How can an antibody grip a surface where arginines sit close to acidic groups, and hydrophobic side chains lie beside exposed backbone? That is the problem posed by this site on a DUF2703 domain-containing protein from a candidate division KSB1 bacterium. All structures and binding effects here are computed, not measured.

Target: MHIEFLYFRGCPNHEAARKLLFEVLRENRIKTTLHNIRIDSRDEAVAKRFLGSPTIRINGRDIDPSAEHRADFGMQCRVYLAGGKYTGMPSKEMIRSALQKALADSAAPTANAPNMERFTSPICC

Starting antibody Fv: VH: QVQLQQSGAELAKPGASVNLSCKASGYNFTMELMHWVKQRPGQGLEWIGYIFARFDYKSYNQQFKDKATLTADKSSSTAYMQLSRLTYEDSSVYYCARTNLDSSGSVGAMDVWGTGTTVTVSS VL: DVLMTQIPLSLPVSLGDQASISCRSSQNDEEFPYENELEWYLQKPGQSPKLLIYKVSNRASGVPDRFSGSGSGTDFTLKISRVEAEDLGVYYCFQDDDSYLTFGSGTKLEIK

A model of the two together, with the target as the first chain:
């Protein structure tokens, strides 16, 4: 299992989101390497398909299913929809759901994933 | 060109506080980290902390959490550091330095430094 | 807390010599691996520090190609292929990680 944590320094939500990610990993007794990826420029954000800070990927998939269709990469705060409200960080449940899907997919045949871009409505941290 | 102008030398007594300033010019102050670095006479560099003015986000070296307070004024493009409860060990040169996050050529490092402010703590 | 150890503390050279400076991080978090955000700074006598190398091996703008950085994990090296007089001063490595921002102890490059 490959987990990436993408952020830029100075965004106030990334430390709390990383802590939350570790809590979910511990709850599930997941032992894996967490890859911190610091985004330091606009060019880097585009190259890494960075939708904003923080971004979490499990096996290359964003934990937010709605991100699959987005293309608004940039040095910006990430917006998540949780409990009908927009926030600057993912919910614990969003992380759990993505983790459970990744565990289920590791037991299944290989599948192709389409890539579609969508608009976004960022709320900065 | 991009410049950081630091405030003048400070002479203070033990137990007092001082305020240091660092004024940015030649770039957009809101999309960079402003670092502060200490250097005692004849000694190495010590990282104190940084502030990201856009979100008023601060990160401190644990050794300086009770010594230094970082602030910024976006309207004047000026970062500030207050040093409190001064001791002789606080006698040093203090540098500000920036890391830019906004340009396509950003390197993610302290690429511009001020000339330093000397603080002397003396009875 | 992370310590950055530099070796040697003092490096006497003749002009034209090759110089090599080592930097080692004490960081050992296996769940939170080192990000390779290692930088090198030069402080010439009476001046502010200046950035030489960022992200282990990238030269900052205006830095001569006689400077090179290398390394990975916890061990990093700065090399100067032919020391010139303007290269004299104190060299600092800097671990510039999200949770670990620390200068090395410094290496003074000086004439024999």

H: and L: mark the binder's heavy and light chains, and target residues have no prefix. Numbering is sequential along each chain.

Round 1. What does H:F52W + H:G108N + L:E35Q + L:E37D do to the starting design? H:F52 touches F8 and G10, and the H:G108 backbone hydrogen-bonds to R9 and R38. L:E35 meets N36, while L:E37 forms a salt bridge with R38 near D40.

Prediction: The variant is expected to bind far worse. It cannot be placed reliably on the target, so contacts cannot explain the loss.

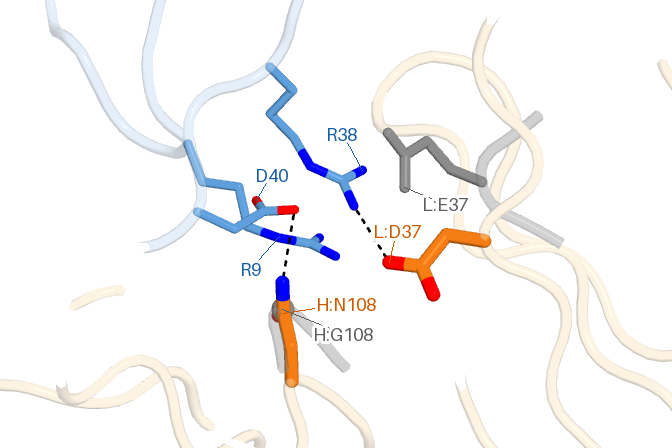
H:G108N and L:E37D near R9, R38 and D40, with old side chains gray, new ones orange and target residues blue. Each close-up shows one of several predicted models, with close polar atoms joined by dashes; the text counts only contacts that most of the models share.

Round 2. What about H:Y57R + H:G108F? The tyrosine rests on G10 and P12 and hydrogen-bonds to E15, while the glycine bonds to R9 and R38.

Prediction: A large drop in affinity is expected, again without a dependable pose. Both rounds replace H:G108, suggesting little room there, though neither isolates it.

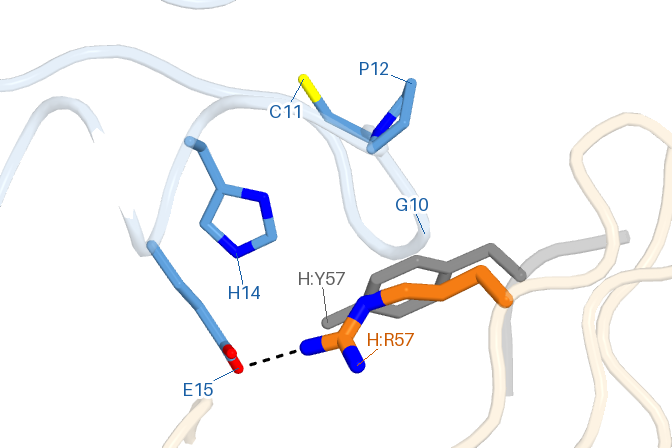
H:Y57R beside G10, P12 and E15.

Round 3. How does L:E37Y fare alone? The glutamate attracts R38 but lies near the like-charged D40.

Prediction: This mutation is expected to enhance affinity, giving a new current lead. Tyrosine lies against R38 and hydrogen-bonds to its backbone, while H:Y50 gains a bond to the R9 backbone. These contacts and relief of repulsion probably outweigh the lost salt bridge.

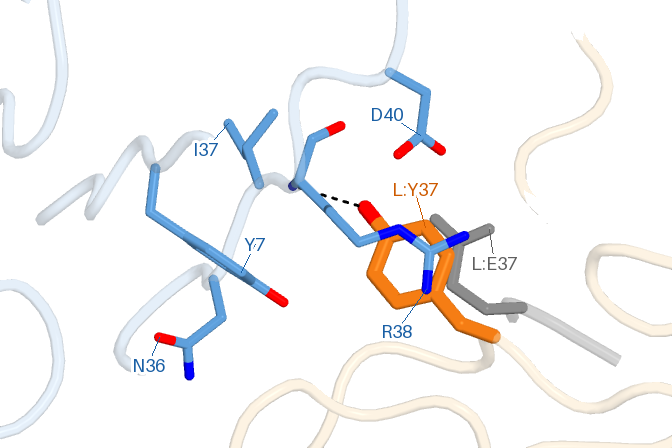
L:E37Y beside R38 and D40.

Round 4. What follows from H:S103T + L:P33E + L:Y37K + L:D96N? H:S103 grazes S41 and R42, L:P33 touches L34, L:Y37 holds R38, and L:D96 forms salt bridges with R9 and R38.

Prediction: This set is predicted to bind far worse than the current lead. L:E33 adds backbone bonds to L34 and N36, and L:K37 pairs with D40 but brings positive charge near R38. L:N96 offers only hydrogen bonds. Poorer charge matching around the arginines may be responsible.

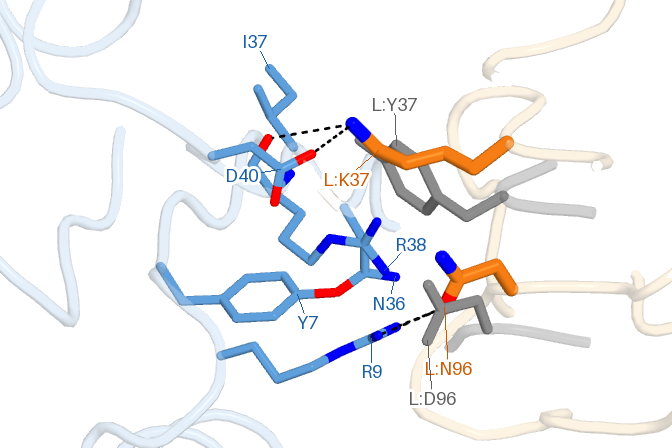
L:Y37K and L:D96N near R9, R38 and D40.

Round 5. What happens with L:E30F + L:E31F + L:F32K + L:Y37W? L:E30 has no regular partner, L:E31 touches F22 and pairs with R26, L:F32 covers R18 and L34, and L:Y37 bonds to R38.

Prediction: These mutations are expected to reduce affinity. L:F31 covers R18, F22 and L34, but L:K32 only brushes the target, and L:W37 contacts R38 without the hydrogen bond. The losses may outweigh the new packing.

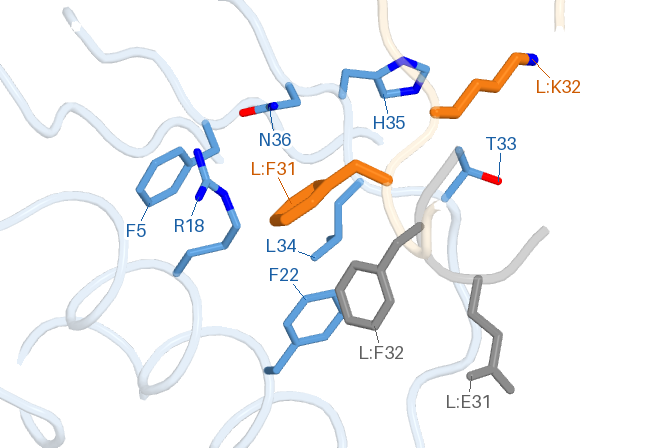
L:F32K and L:E31F overlaid near R18, F22 and L34.

Round 6. Does H:V107P matter, given that this valine has no lasting target contact?

Prediction: The proline variant is predicted to bind worse. It touches D40, while L:P33 loses contact with L34. Proline may constrain the loop just before H:G108.

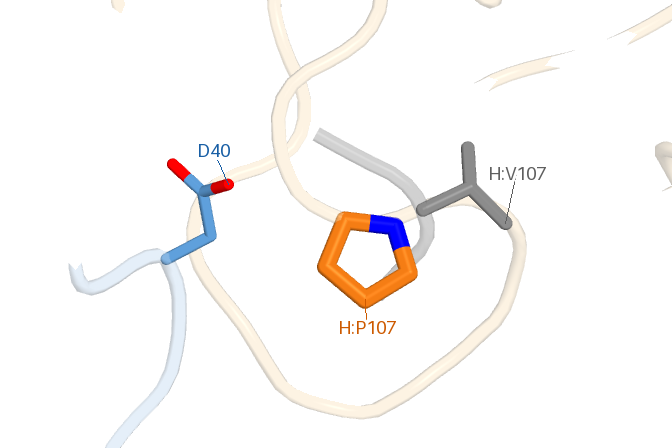
H:V107P beside D40.

Round 7. What is the effect of H:L101F + H:S103F + H:S106T + L:D96I? H:L101 sits against F8 and D40, the serines skim the stretch from D40 to R42, and L:D96 pairs with R9 and R38.

Prediction: Affinity is expected to fall sharply, and no trustworthy pose emerges. Putting a hydrophobic group between two arginines is one plausible cause, and crowding in the heavy-chain loop is another.

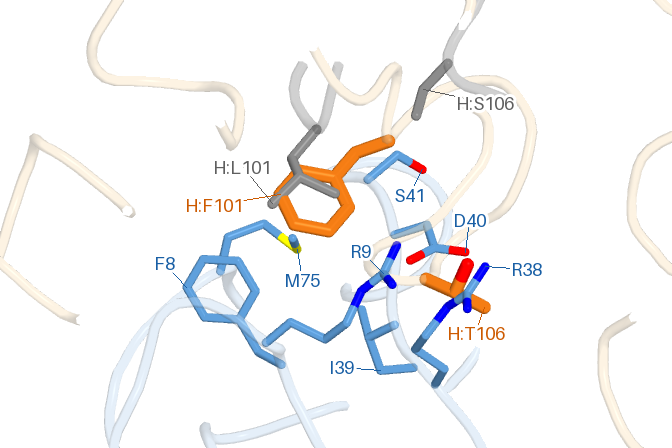
H:L101F and H:S106T overlaid near F8, D40 and S41.

Round 8. How does H:F55N + L:E31L + L:F32I + L:P33I compare? H:F55 touches C11 and C77, L:E31 meets F22 and R26, L:F32 meets R18 and L34, and L:P33 also rests on L34.

Prediction: The combination is predicted to bind better and becomes the current lead. L:L31 and L:I33 make backbone-to-backbone hydrogen bonds along the strand carrying L34 and N36, while L:I32 covers F22 and L34. H:N55 bonds to the G10 backbone. The strand-like pairing probably helps, although no mutation is isolated.

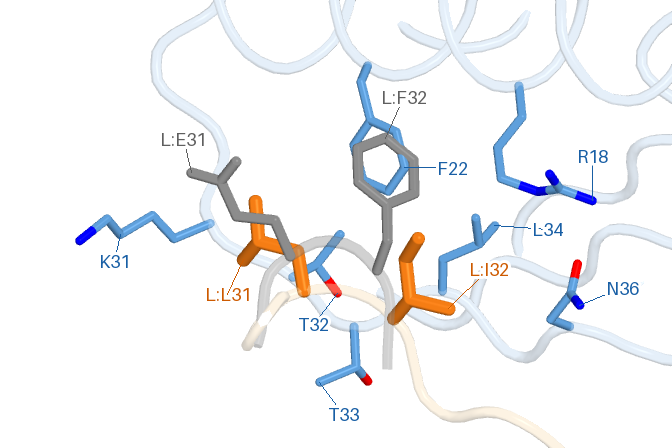
L:F32I and L:E31L near F22, K31 and L34.

Round 9. What comes of H:S103G + L:L101Q? The serine just reaches S41, and the leucine has no consistent target contact.

Prediction: The pair is expected to enhance affinity and joins the current lead. Neither position gains a contact. H:V107 now touches D40, while L:D96 loses its salt bridge to R38. The contacts do not clearly explain the gain.

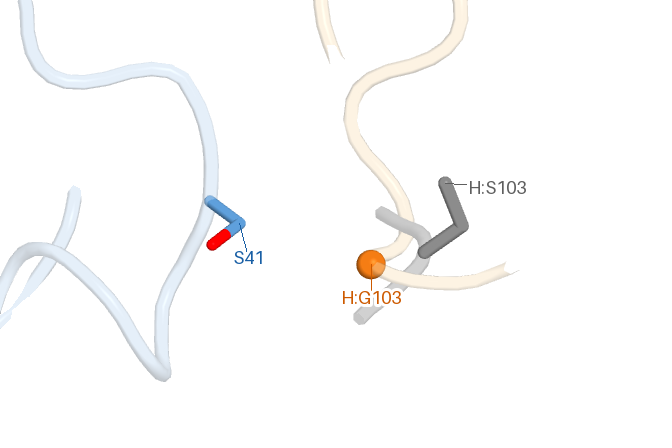
H:S103G beside S41.

Round 10. What about L:L31E + L:E35M? L:L31 touches K31 and pairs with the L34 backbone, while L:E35 touches I37 and pairs with the N36 backbone.

Prediction: Computed binding is about the same, so the current lead stays. L:E31 forms salt bridges with R18 and R26, L:M35 disengages, and L:I32 takes over backbone pairing with L34. Gains and losses appear to balance.

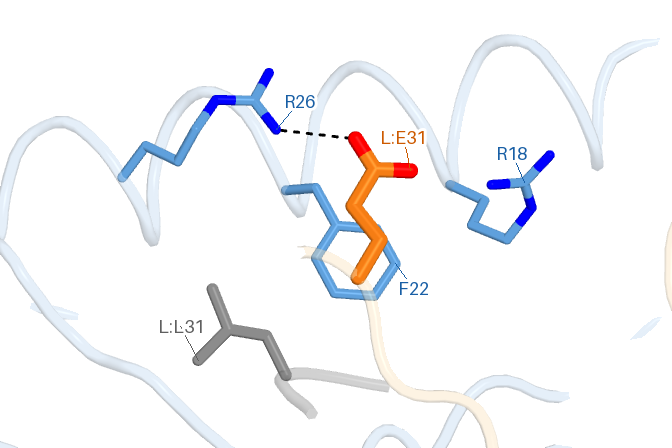
L:L31E overlaid near R18, F22 and R26.

Round 11. What does L:I33S + L:S99E change? The isoleucine touches T33 and H35 and bonds through its backbone to L34 and N36. The serine grazes R18.

Prediction: Little change in affinity is expected, and neither mutation is kept. L:S33 preserves the backbone bonds, suggesting that they matter more than side-chain bulk. L:E99 pairs with R18, without net benefit in this combination.

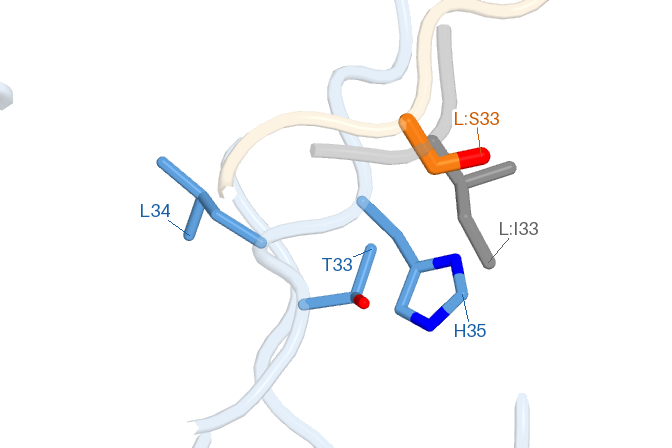
L:I33S beside T33, L34 and H35.

Round 12. How does H:L101Q + L:D96W fare? The leucine contacts F8 and D40, and the aspartate has a salt bridge to R9 and a backbone hydrogen bond to R38.

Prediction: Together they are expected to reduce affinity. H:Q101 retains only F8, and L:W96 lies against Y7, R9 and R38. That packing probably cannot replace the R9 salt bridge, and L:K55 also loses its bridge to D40.

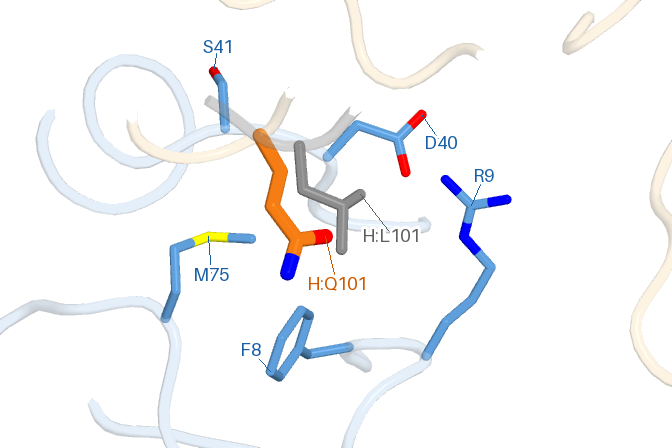
H:L101Q near F8, R9 and D40.

Round 13. What happens with H:L33E + H:L101D + L:Y34F + L:D97F? H:L33 touches R9, H:L101 meets F8 and D40, L:Y34 rests on N36, and L:D97 brushes Y7.

Prediction: This variant is predicted to bind far worse. Both new acids pair with R9 and L:F97 reaches F22 and L34, but H:D101 sits near D40 and L:F34 leaves N36. The pose shifts, separating H:Y50 from R9 and H:F52 from F8. Extra salt bridges apparently cannot offset the disturbed fit.

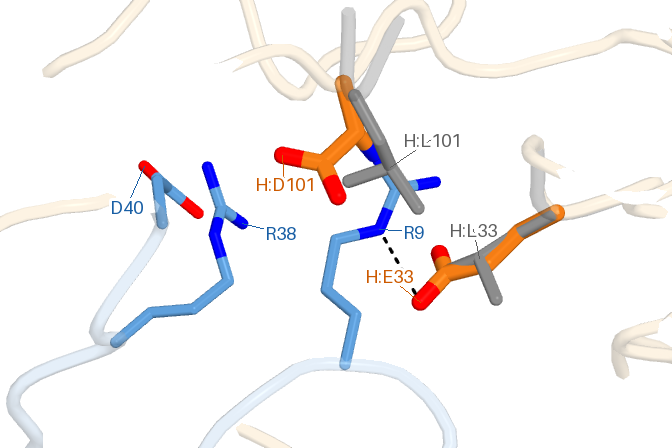
H:L101D and H:L33E overlaid near R9, R38 and D40.

Round 14. What follows from H:Y50F + H:F52K + L:L31R + L:I33V? H:Y50 bonds to the R9 backbone, H:F52 covers F8 and G10, and both light-chain residues pair with the L34 strand.

Prediction: Weaker binding is expected. L:R31 and L:V33 keep the pairing, but H:F50 lacks the bonding hydroxyl and H:K52 loses F8, making the heavy-chain mutations the likelier cause.

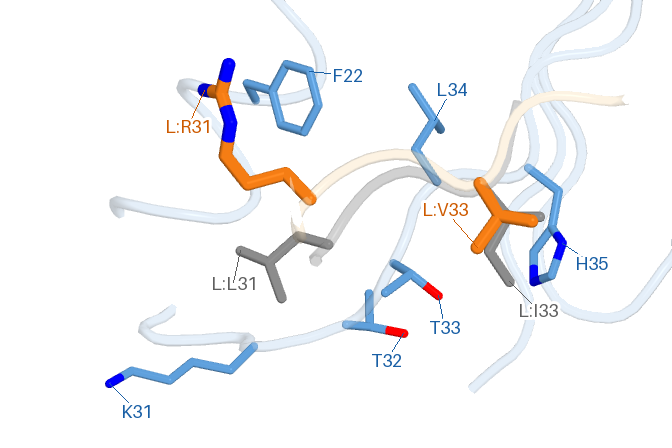
L:I33V and L:L31R near F22, T33, L34 and H35.

Round 15. What does L:L31G do alone? The leucine touches K31 and shares a backbone hydrogen bond with L34.

Prediction: Affinity is expected to hold roughly steady, and the current lead is retained. Glycine keeps the bond, so the side chain seems dispensable.

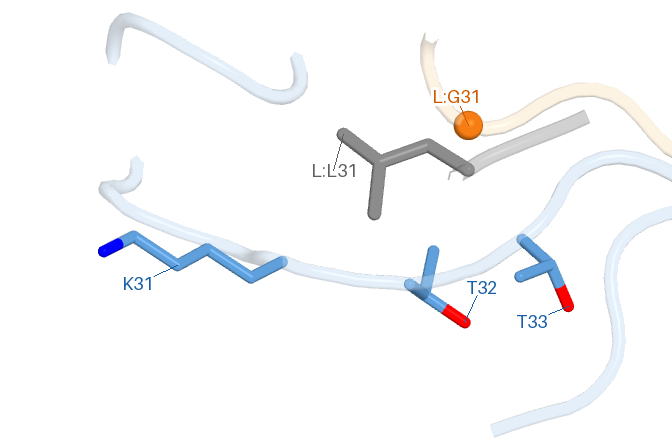
L:L31G near K31, T32 and T33.

Which design comes out best? The round 9 design is predicted to bind far better than the start, with a confidently modelled interface. It carries H:F55N + H:S103G + L:E31L + L:F32I + L:P33I + L:E37Y + L:L101Q.

Its sequence: VH: QVQLQQSGAELAKPGASVNLSCKASGYNFTMELMHWVKQRPGQGLEWIGYIFARNDYKSYNQQFKDKATLTADKSSSTAYMQLSRLTYEDSSVYYCARTNLDGSGSVGAMDVWGTGTTVTVSS VL: DVLMTQIPLSLPVSLGDQASISCRSSQNDELIIYENYLEWYLQKPGQSPKLLIYKVSNRASGVPDRFSGSGSGTDFTLKISRVEAEDLGVYYCFQDDDSYQTFGSGTKLEIK

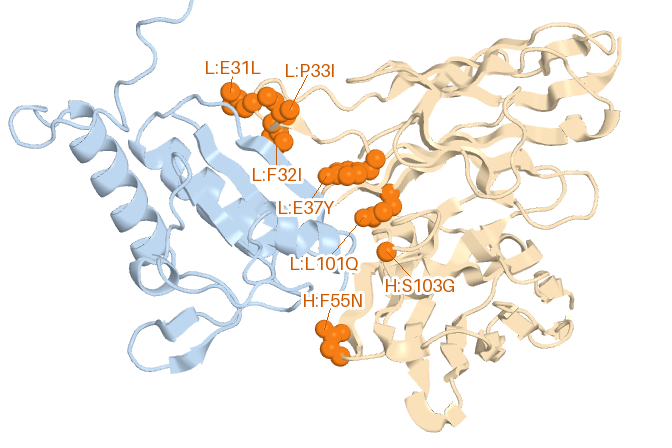
The final complex, with the target pale blue, the binder pale orange and mutated side chains as orange spheres.

What does this target want from a binder? The predictions favor a light-chain loop that pairs its backbone with L34 and N36, with hydrophobic L:I32 against F22 and L34. Side chains at L:31 and L:33 seem to matter less. Around R9 and R38, they favor tyrosines at H:50 and L:37 that reach the target's backbone, aspartate at L:96 and glycine at H:108. Nonpolar H:L33 rests on R9, while H:F52 and H:L101 cover F8.

The predictions argue against an acid at L:37, close to D40, and against proline at H:107. Replacing H:F52, H:L101, H:G108 or L:D96 also looks costly, although that evidence comes only from combined mutations.